# Designing a Minibinder for Coxiella burnetii CbuG_1898

The target is CbuG_1898, a nucleotide-binding protein from Coxiella burnetii.

Target sequence: MPSFDIQSELNKHEVSNAVDQANREVATRFDFKGSGATYKYEGNSITLQAETDFQLKQMIDILQNKFAKRQIDVAHMKLEDPIIQHKSAQQTVMLLEGIDQTAAKKIIKLIKDQKLKVQAAIQGEKVRVTGKKRDDLQSVIGLLKEQEIGLPLQFDNFRD

Starting binder, 74 residues: MESPEERRRRIKEAAKEMIERLQAMQEFLYEQAERYMADPSKSEEAKRRFMRQVEAIMEIIMKMKRQLNEVLQQ

Structure prediction before any mutation:
Amino acid sequence: MPSFDIQSELNKHEVSNAVDQANREVATRFDFKGSGATYKYEGNSITLQAETDFQLKQMIDILQNKFAKRQIDVAHMKLEDPIIQHKSAQQTVMLLEGIDQTAAKKIIKLIKDQKLKVQAAIQGEKVRVTGKKRDDLQSVIGLLKEQEIGLPLQFDNFRD
Amino acid sequence: MESPEERRRRIKEAAKEMIERLQAMQEFLYEQAERYMADPSKSEEAKRRFMRQVEAIMEIIMKMKRQLNEVLQQ
Repeated sequence: MPSFDIQSELNKHEVSNAVDQANREVATRFDFKGSGATYKYEGNSITLQAETDFQLKQMIDILQNKFAKRQIDVAHMKLEDPIIQHKSAQQTVMLLEGIDQTAAKKIIKLIKDQKLKVQAAIQGEKVRVTGKKRDDLQSVIGLLKEQEIGLPLQFDNFRD
Repeated sequence: MESPEERRRRIKEAAKEMIERLQAMQEFLYEQAERYMADPSKSEEAKRRFMRQVEAIMEIIMKMKRQLNEVLQQ
């Protein structure tokens, strides 16, 4: 029976590659020369270190561009407030993943309200959608792309 | 008649296009800035004044991109 997963996940390798590209850009750009600006990706966060608040703003902009180029939705980023001191600036970017129960129930209700011939069930931090017709599954995807759920969604793990 | 969902999608598409245009403007400005800063005929004072102007423009563009990204997340 055809199925797929609704998820809100990051590809860790693509995130790491985006961070590497961001680090290479700040290492070579003339306006960061001598600044020691760096990104450090650990666990579920990216820490930015720079000398000024303006440099942090530029680094966020660079990072978001690298995410976009690798098709990583920037809505996964939650920017914490920067810490600005004399000649030192730091900012943490949290990387948000998973669909919590509140969001999952909202997604399931949206699907149910459309009266599509599918079943949707919570599977950990994902929602699995199962149906007899692939057209019905595609209708669910179209529906969710048009709705404002409040988090970035991916549709993956298609099975027959 | 356009539904509320269709309007929201159209607004988000427009925001994505504007972000791309702003990114292209930043890249162009950065290239011009790099050329100016590498020019040996420009005094250090002229280079500092130029960079202050570049940074002011970049801050405006980055603020616009932040506002557009907020639209995408709604």

The target site offers the aromatic rings of Phe30 and Phe54 among charged and polar residues, including Arg29, Lys57, Asp61 and Asn65. The binder meets it with two helices. Every structure and effect described here comes from computer prediction, not measurement. Each step changes the parent sequence, meaning the best design so far.

## 1. E5P/R8M/A33E

What does E5P/R8M/A33E do in helix 1? It is predicted to destabilize the complex greatly. Binder Met8 loses the contact arginine makes with target Glu148, while Pro5 stays peripheral. Binder Glu33 still meets target Phe30, but a charge against that ring may be costly, as may proline in a helix.

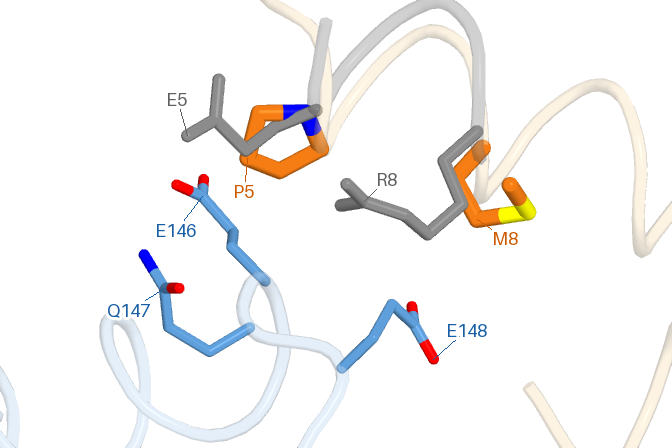
R8M and E5P near target Glu146, Gln147 and Glu148, with old side chains gray, new ones orange and target residues blue. In every panel, a dashed line is a polar contact in that particular model; the text follows the consensus of the predictions, so the two can differ.

## 2. M51N/E55I/E59F

How does M51N/E55I/E59F fare in helix 2? A much weaker binder is expected. The shorter, polar Asn51 nearly loses touch with target Phe30. Binder Phe59 gives up a salt bridge to target Lys57 and joins Ile55 against target Phe54, which apparently cannot make up for the losses.

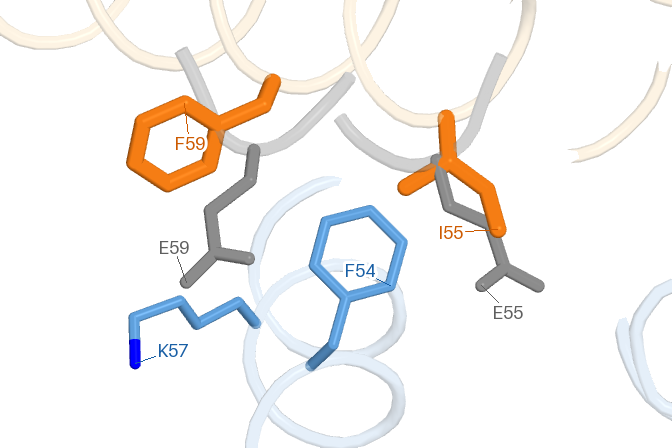
E59F and E55I beside target Phe54 and Lys57.

## 3. E5K/K65Y

What follows from E5K/K65Y, one change in each helix? By the model, the variant is far less likely to bind, and it cannot be placed reliably. In the parent sequence, Glu5 only grazes the target, whereas Lys65 forms a salt bridge with target Asp61. Losing that charge pair is the likelier cause.

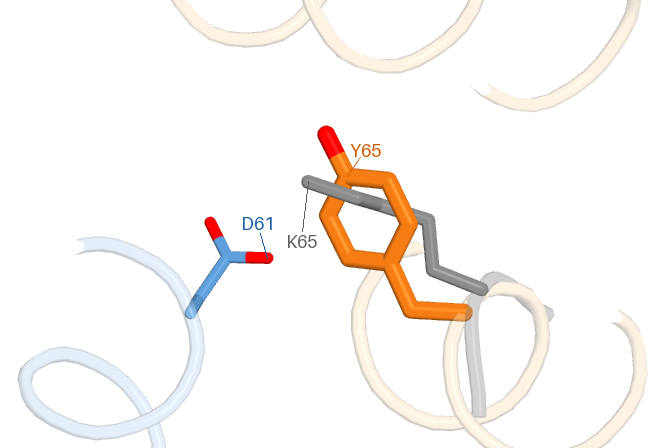
K65Y beside target Asp61, with the variant laid onto the earlier pose.

## 4. Q73L/Q74N

Does Q73L/Q74N at the binder's C-terminus matter? Predicted stability is essentially unchanged. Leu73 rests on target Ala75 as glutamine does. Binder Asn74 picks up target Glu148 while binder Arg8 lets go of it, possibly an even trade.

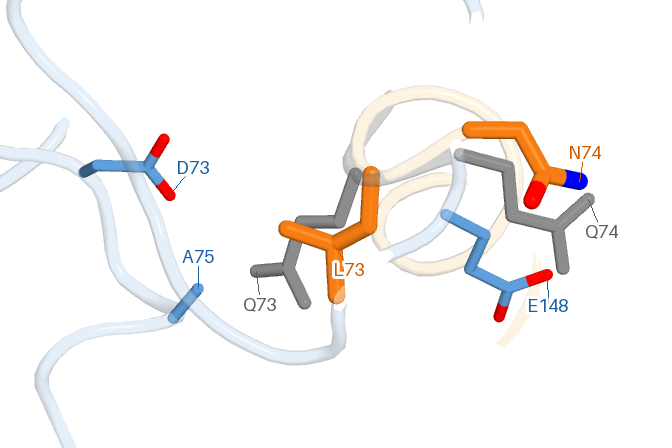
Q73L and Q74N near target Asp73, Ala75 and Glu148, with the old binder laid onto the new pose.

## 5. Q23S/M62N

What happens when Q23S/M62N shortens a side chain on each helix? The model makes binding much less likely and finds no dependable arrangement. The parent's Met62 lies across target Phe54, Lys57, Gln58 and Asp61, and polar asparagine probably fills that central space poorly. Shortening binder Gln23, which touches target Asn65, may contribute too.

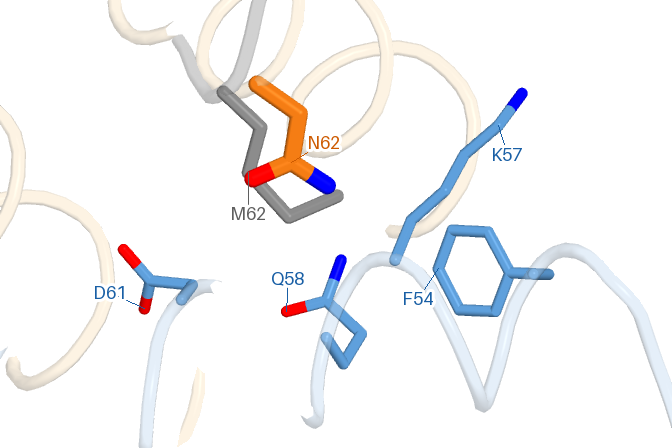
M62N among target Phe54, Lys57, Gln58 and Asp61.

## 6. E5N/Q23W/E55D

How does the complex respond to E5N/Q23W/E55D? The variant is expected to bind about as well as the parent sequence. Bulky Trp23 keeps the contact with target Asn65 and reaches target Ile62, with no evident net benefit. Binder Asp55 stays against target Phe54, and Asn5 remains at the fringe.

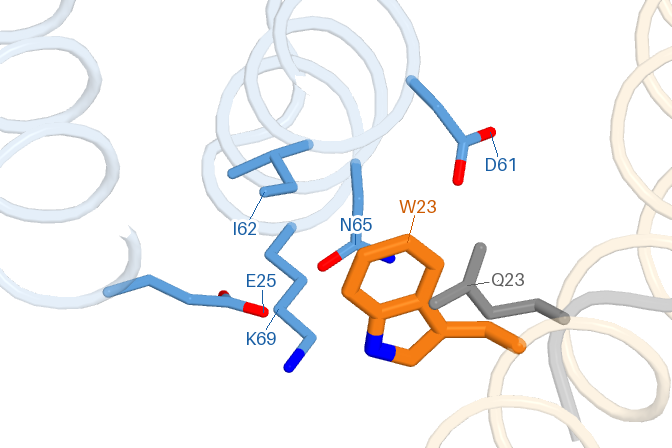
Q23W near target Glu25, Asp61, Ile62, Asn65 and Lys69.

## 7. N69L/Q73S

What comes of N69L/Q73S, late in helix 2? The pair is predicted to stabilize the complex and enters the parent sequence. Leu69 settles against target Gln64, which asparagine only brushes, and Ser73 trades contact with target Ala75 for a hydrogen bond to target Asp73. Either could explain the gain, as could a new contact between binder Tyr30 and target Asp31.

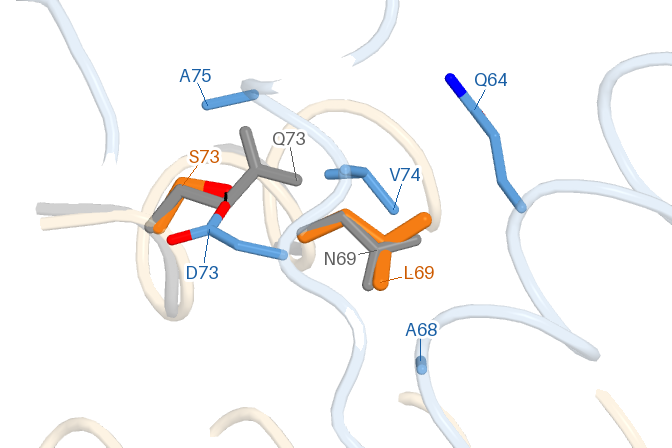
Q73S and N69L near target Gln64, Ala68, Asp73, Val74 and Ala75, with the old binder laid onto the new pose.

## 8. E5P/R8Q/E55L

Where does removing charges with E5P/R8Q/E55L lead? It gives a much weaker predicted binder. Gln8 lacks arginine's hydrogen bond to the backbone of target Glu146, and binder Tyr30 and Ser73 also lose hydrogen bonds, although Leu55 stays on target Phe54. As in step 1, Pro5 arrives as Arg8 leaves, so their effects cannot be separated.

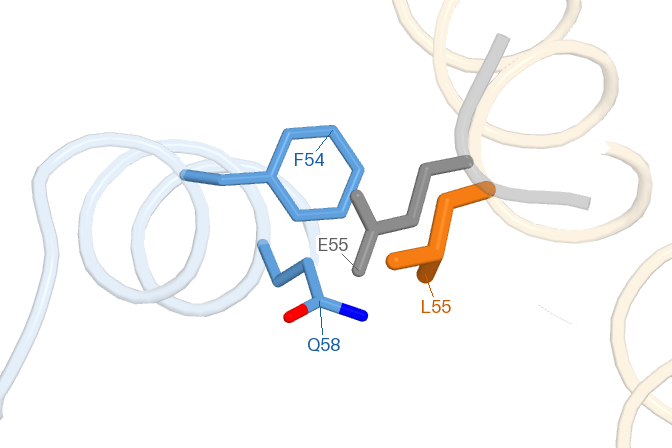
E55L beside target Phe54 and Gln58.

## 9. A33N/E55G/R66Y

What is the effect of A33N/E55G/R66Y? Severe destabilization is predicted, with no trustworthy placement of the binder. The parent's Ala33 and Glu55 touch target Phe30 and Phe54 respectively, while its Arg66 is marginal. A polar group against Phe30 or a helix-loosening glycine could be responsible.

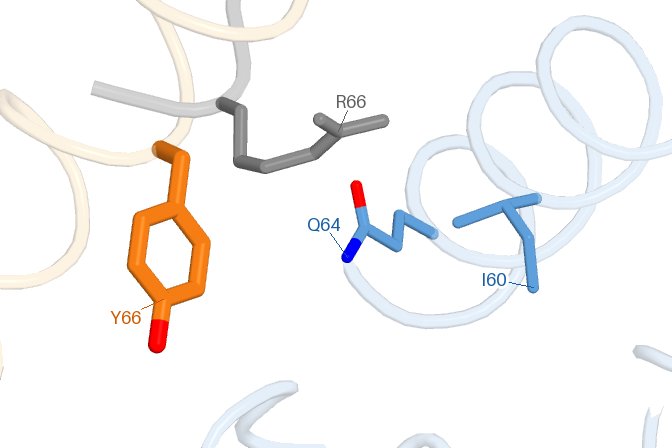
R66Y near target Ile60 and Gln64.

## 10. Y30K/M58W

What if Y30K/M58W takes a ring from helix 1 and adds one to helix 2? Binding becomes far less likely, by the model. Binder Lys30 forms a salt bridge with target Asp31, but loses tyrosine's broad packing and sits near the like charge of target Arg29. Binder Trp58 gains contacts around target Phe54, yet the binder shifts and its Ala33 leaves target Phe30, suggesting a disturbed fit.

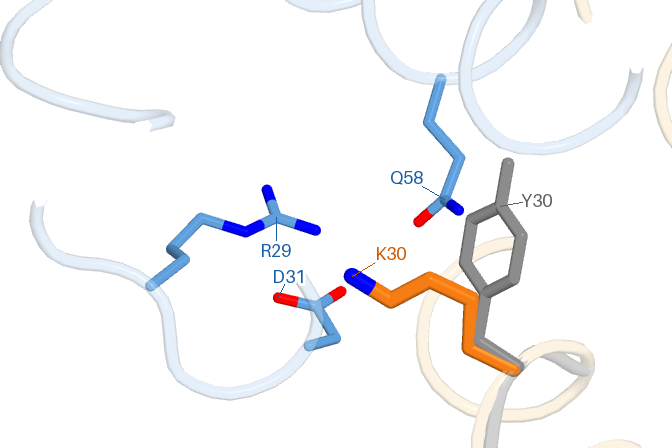
Y30K near target Arg29, Asp31 and Gln58, with the old binder laid onto the new pose.

## 11. Q26L/E34K/E59S

How does Q26L/E34K/E59S compare? It is expected to be a stronger binder and becomes the parent sequence. The contacts explain little: Leu26 loses a hydrogen bond to target Asp61, Ser59 loses the salt bridge to target Lys57, and Lys34 stays on target Phe30. The benefit may be indirect, since binder Tyr30 now hydrogen-bonds to the Phe30 backbone and binder Met58 meets target Phe54.

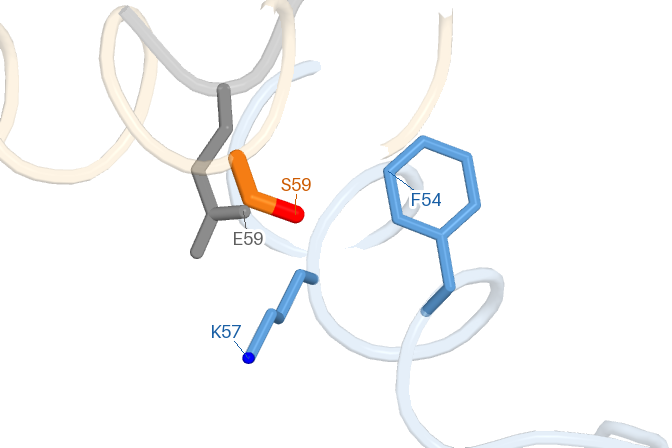
E59S beside target Phe54 and Lys57.

## 12. R9Y/L69M/Q74E

Does R9Y/L69M/Q74E shift the balance? The model finds binding about equally likely. Met69 touches target Gln64 where leucine touches target Val74, and binder Glu74 stays peripheral. Tyr9 gives up a salt bridge to target Glu146, which suggests that this pairing is dispensable.

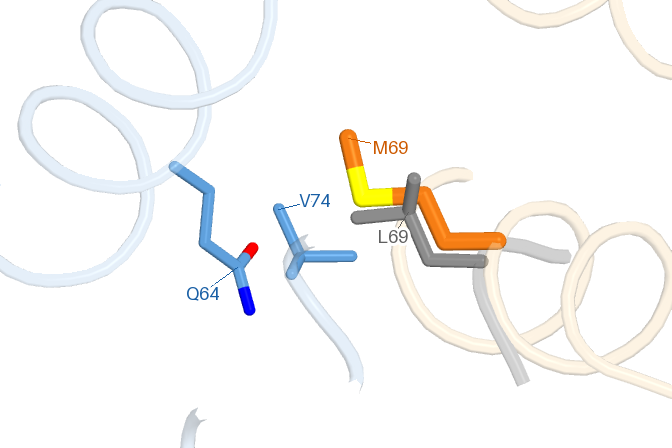
L69M near target Gln64 and Val74.

## 13. R9L/Q23M/Y30S

What does helix 1 make of R9L/Q23M/Y30S? A far weaker binder is expected, and its position is uncertain. Serine is probably too small to replace binder Tyr30 across target Arg29, Phe30 and Asp31. The other changes remove polar links to target Glu146 and Asn65, so the blame may be shared.

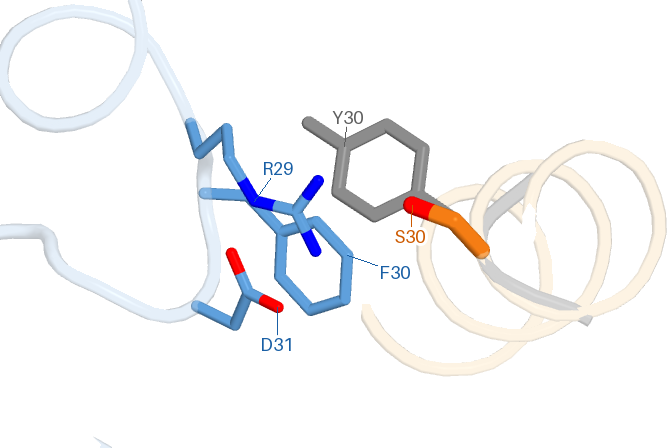
Y30S near target Arg29, Phe30 and Asp31, with the variant laid onto the earlier pose.

## 14. R9M/E55R/M62I

What results from R9M/E55R/M62I? These changes are predicted to stabilize the complex, and all are carried forward. Met9 drops the salt bridge to target Glu146, Arg55 stays on target Phe54, and binder Ile62 keeps only target Gln58 and Asp61 as partners. The contacts do not explain the gain, though isoleucine preserves the nonpolar character that asparagine lacks in step 5.

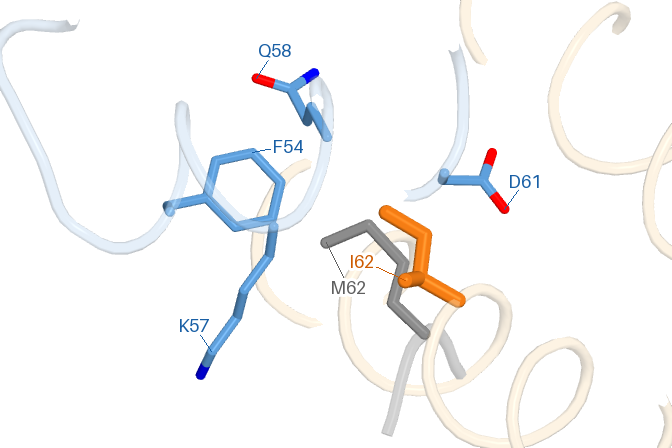
M62I among target Phe54, Lys57, Gln58 and Asp61.

## 15. Y30L/R55E/K65R

How does Y30L/R55E/K65R turn out? Predicted stability holds level, so the parent sequence stays. Binder Leu30 retains only target Arg29, Glu55 still meets target Phe54, and Arg65 preserves the salt bridge to target Asp61. New contacts from binder Met58 and Ser73 may offset the missing tyrosine.

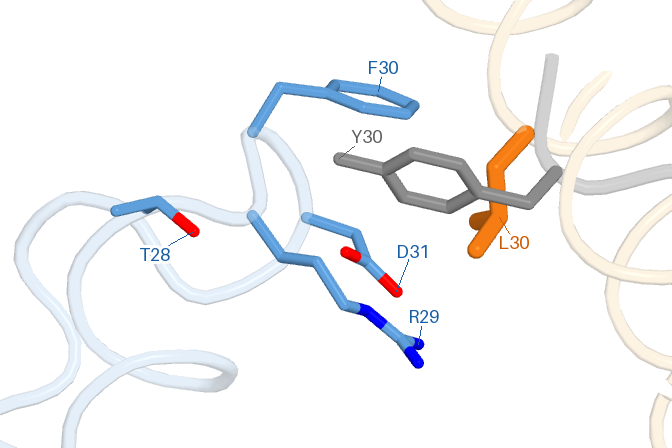
Y30L beside target Thr28, Arg29, Phe30 and Asp31.

## 16. Y30L/K65A/L69F

And what about Y30L/K65A/L69F? This variant is much less likely to bind, by the model, and has no reliable docking position. Since Leu30 is tolerated in step 15, suspicion falls on Ala65, which cannot pair with target Asp61. The larger Phe69 might also crowd target Gln64 and Val74.

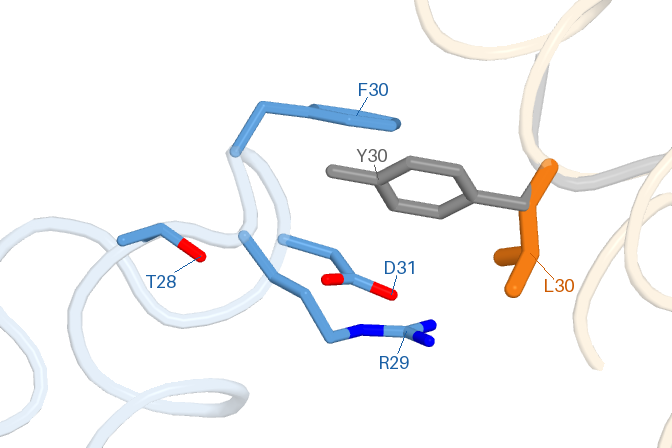
Y30L near target Thr28, Arg29, Phe30 and Asp31, with the variant laid onto the earlier pose.

## 17. E5T/Y30E/S73Y

What does E5T/Y30E/S73Y bring? It is predicted to destabilize the complex. Binder Glu30 gains a salt bridge to target Arg29, but loses tyrosine's backbone hydrogen bond and approaches negatively charged target Asp31. Those costs may outweigh Thr5's hydrogen bond to target Glu146 and Tyr73's packing against target Asp73 and Val74.

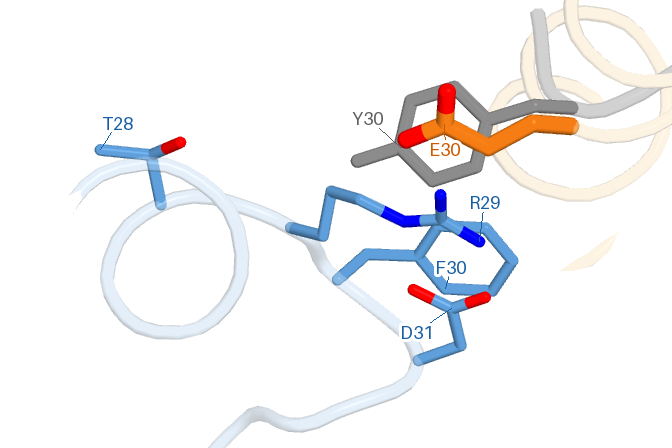
Y30E beside target Thr28, Arg29, Phe30 and Asp31.

## 18. E5A/K34E/R55I

How much does E5A/K34E/R55I alter the picture? Neither a stronger nor a weaker binder is expected. Ala5 removes a like-charge encounter with target Glu146, along with the contact itself. Binder Glu34 and Ile55 still lie against target Phe30 and Phe54 respectively, suggesting that packing matters more than charge there.

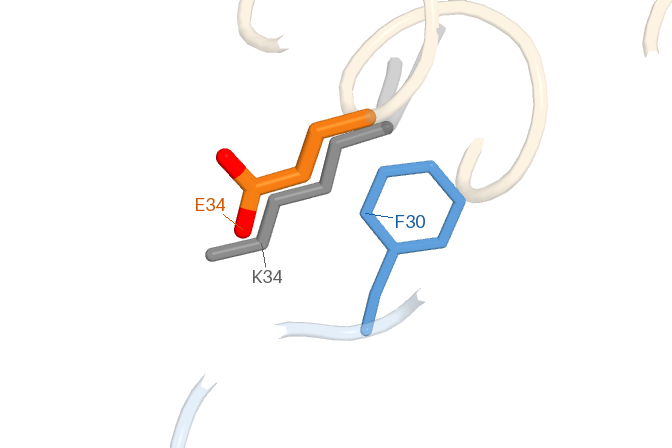
K34E beside target Phe30.

## What this target wants from a binder

The best design comes from step 14 and carries R9M/Q26L/E34K/E55R/E59S/M62I/N69L/Q73S. It is expected to be a much stronger binder than the start, and its interface is predicted with confidence.

Final sequence: MESPEERRMRIKEAAKEMIERLQAMLEFLYEQAKRYMADPSKSEEAKRRFMRQVRAIMSIIIKMKRQLLEVLSQ

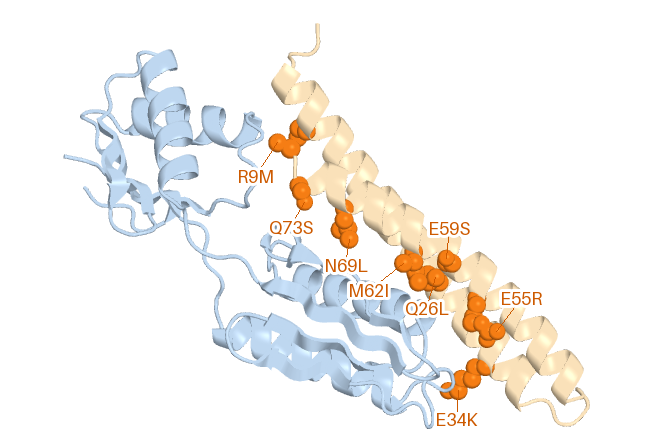
The whole final complex, with the target pale blue, the binder pale orange and side chains that differ from the start as orange spheres.

Because changes come in groups, each position's preference is an inference. The predictions favor covering target Phe30 with binder Tyr30, Ala33, Lys34, Met37 and Met51, and target Phe54 with binder Arg55, Met58 and Ser59. Positions 34 and 55 accept either charge. Further along helix 2, they favor a nonpolar residue at 62, lysine or arginine at 65 to pair with target Asp61, and leucine or methionine at 69. Binder position 30 suits a sizeable uncharged side chain, probably because either charge meets its like in target Arg29 or Asp31.

The predictions disfavor combinations that put polar residues at binder positions 33, 51 or 62, make position 30 small or charged, remove the positive charge at 65, put glycine at 55, or introduce Pro5 while replacing Arg8.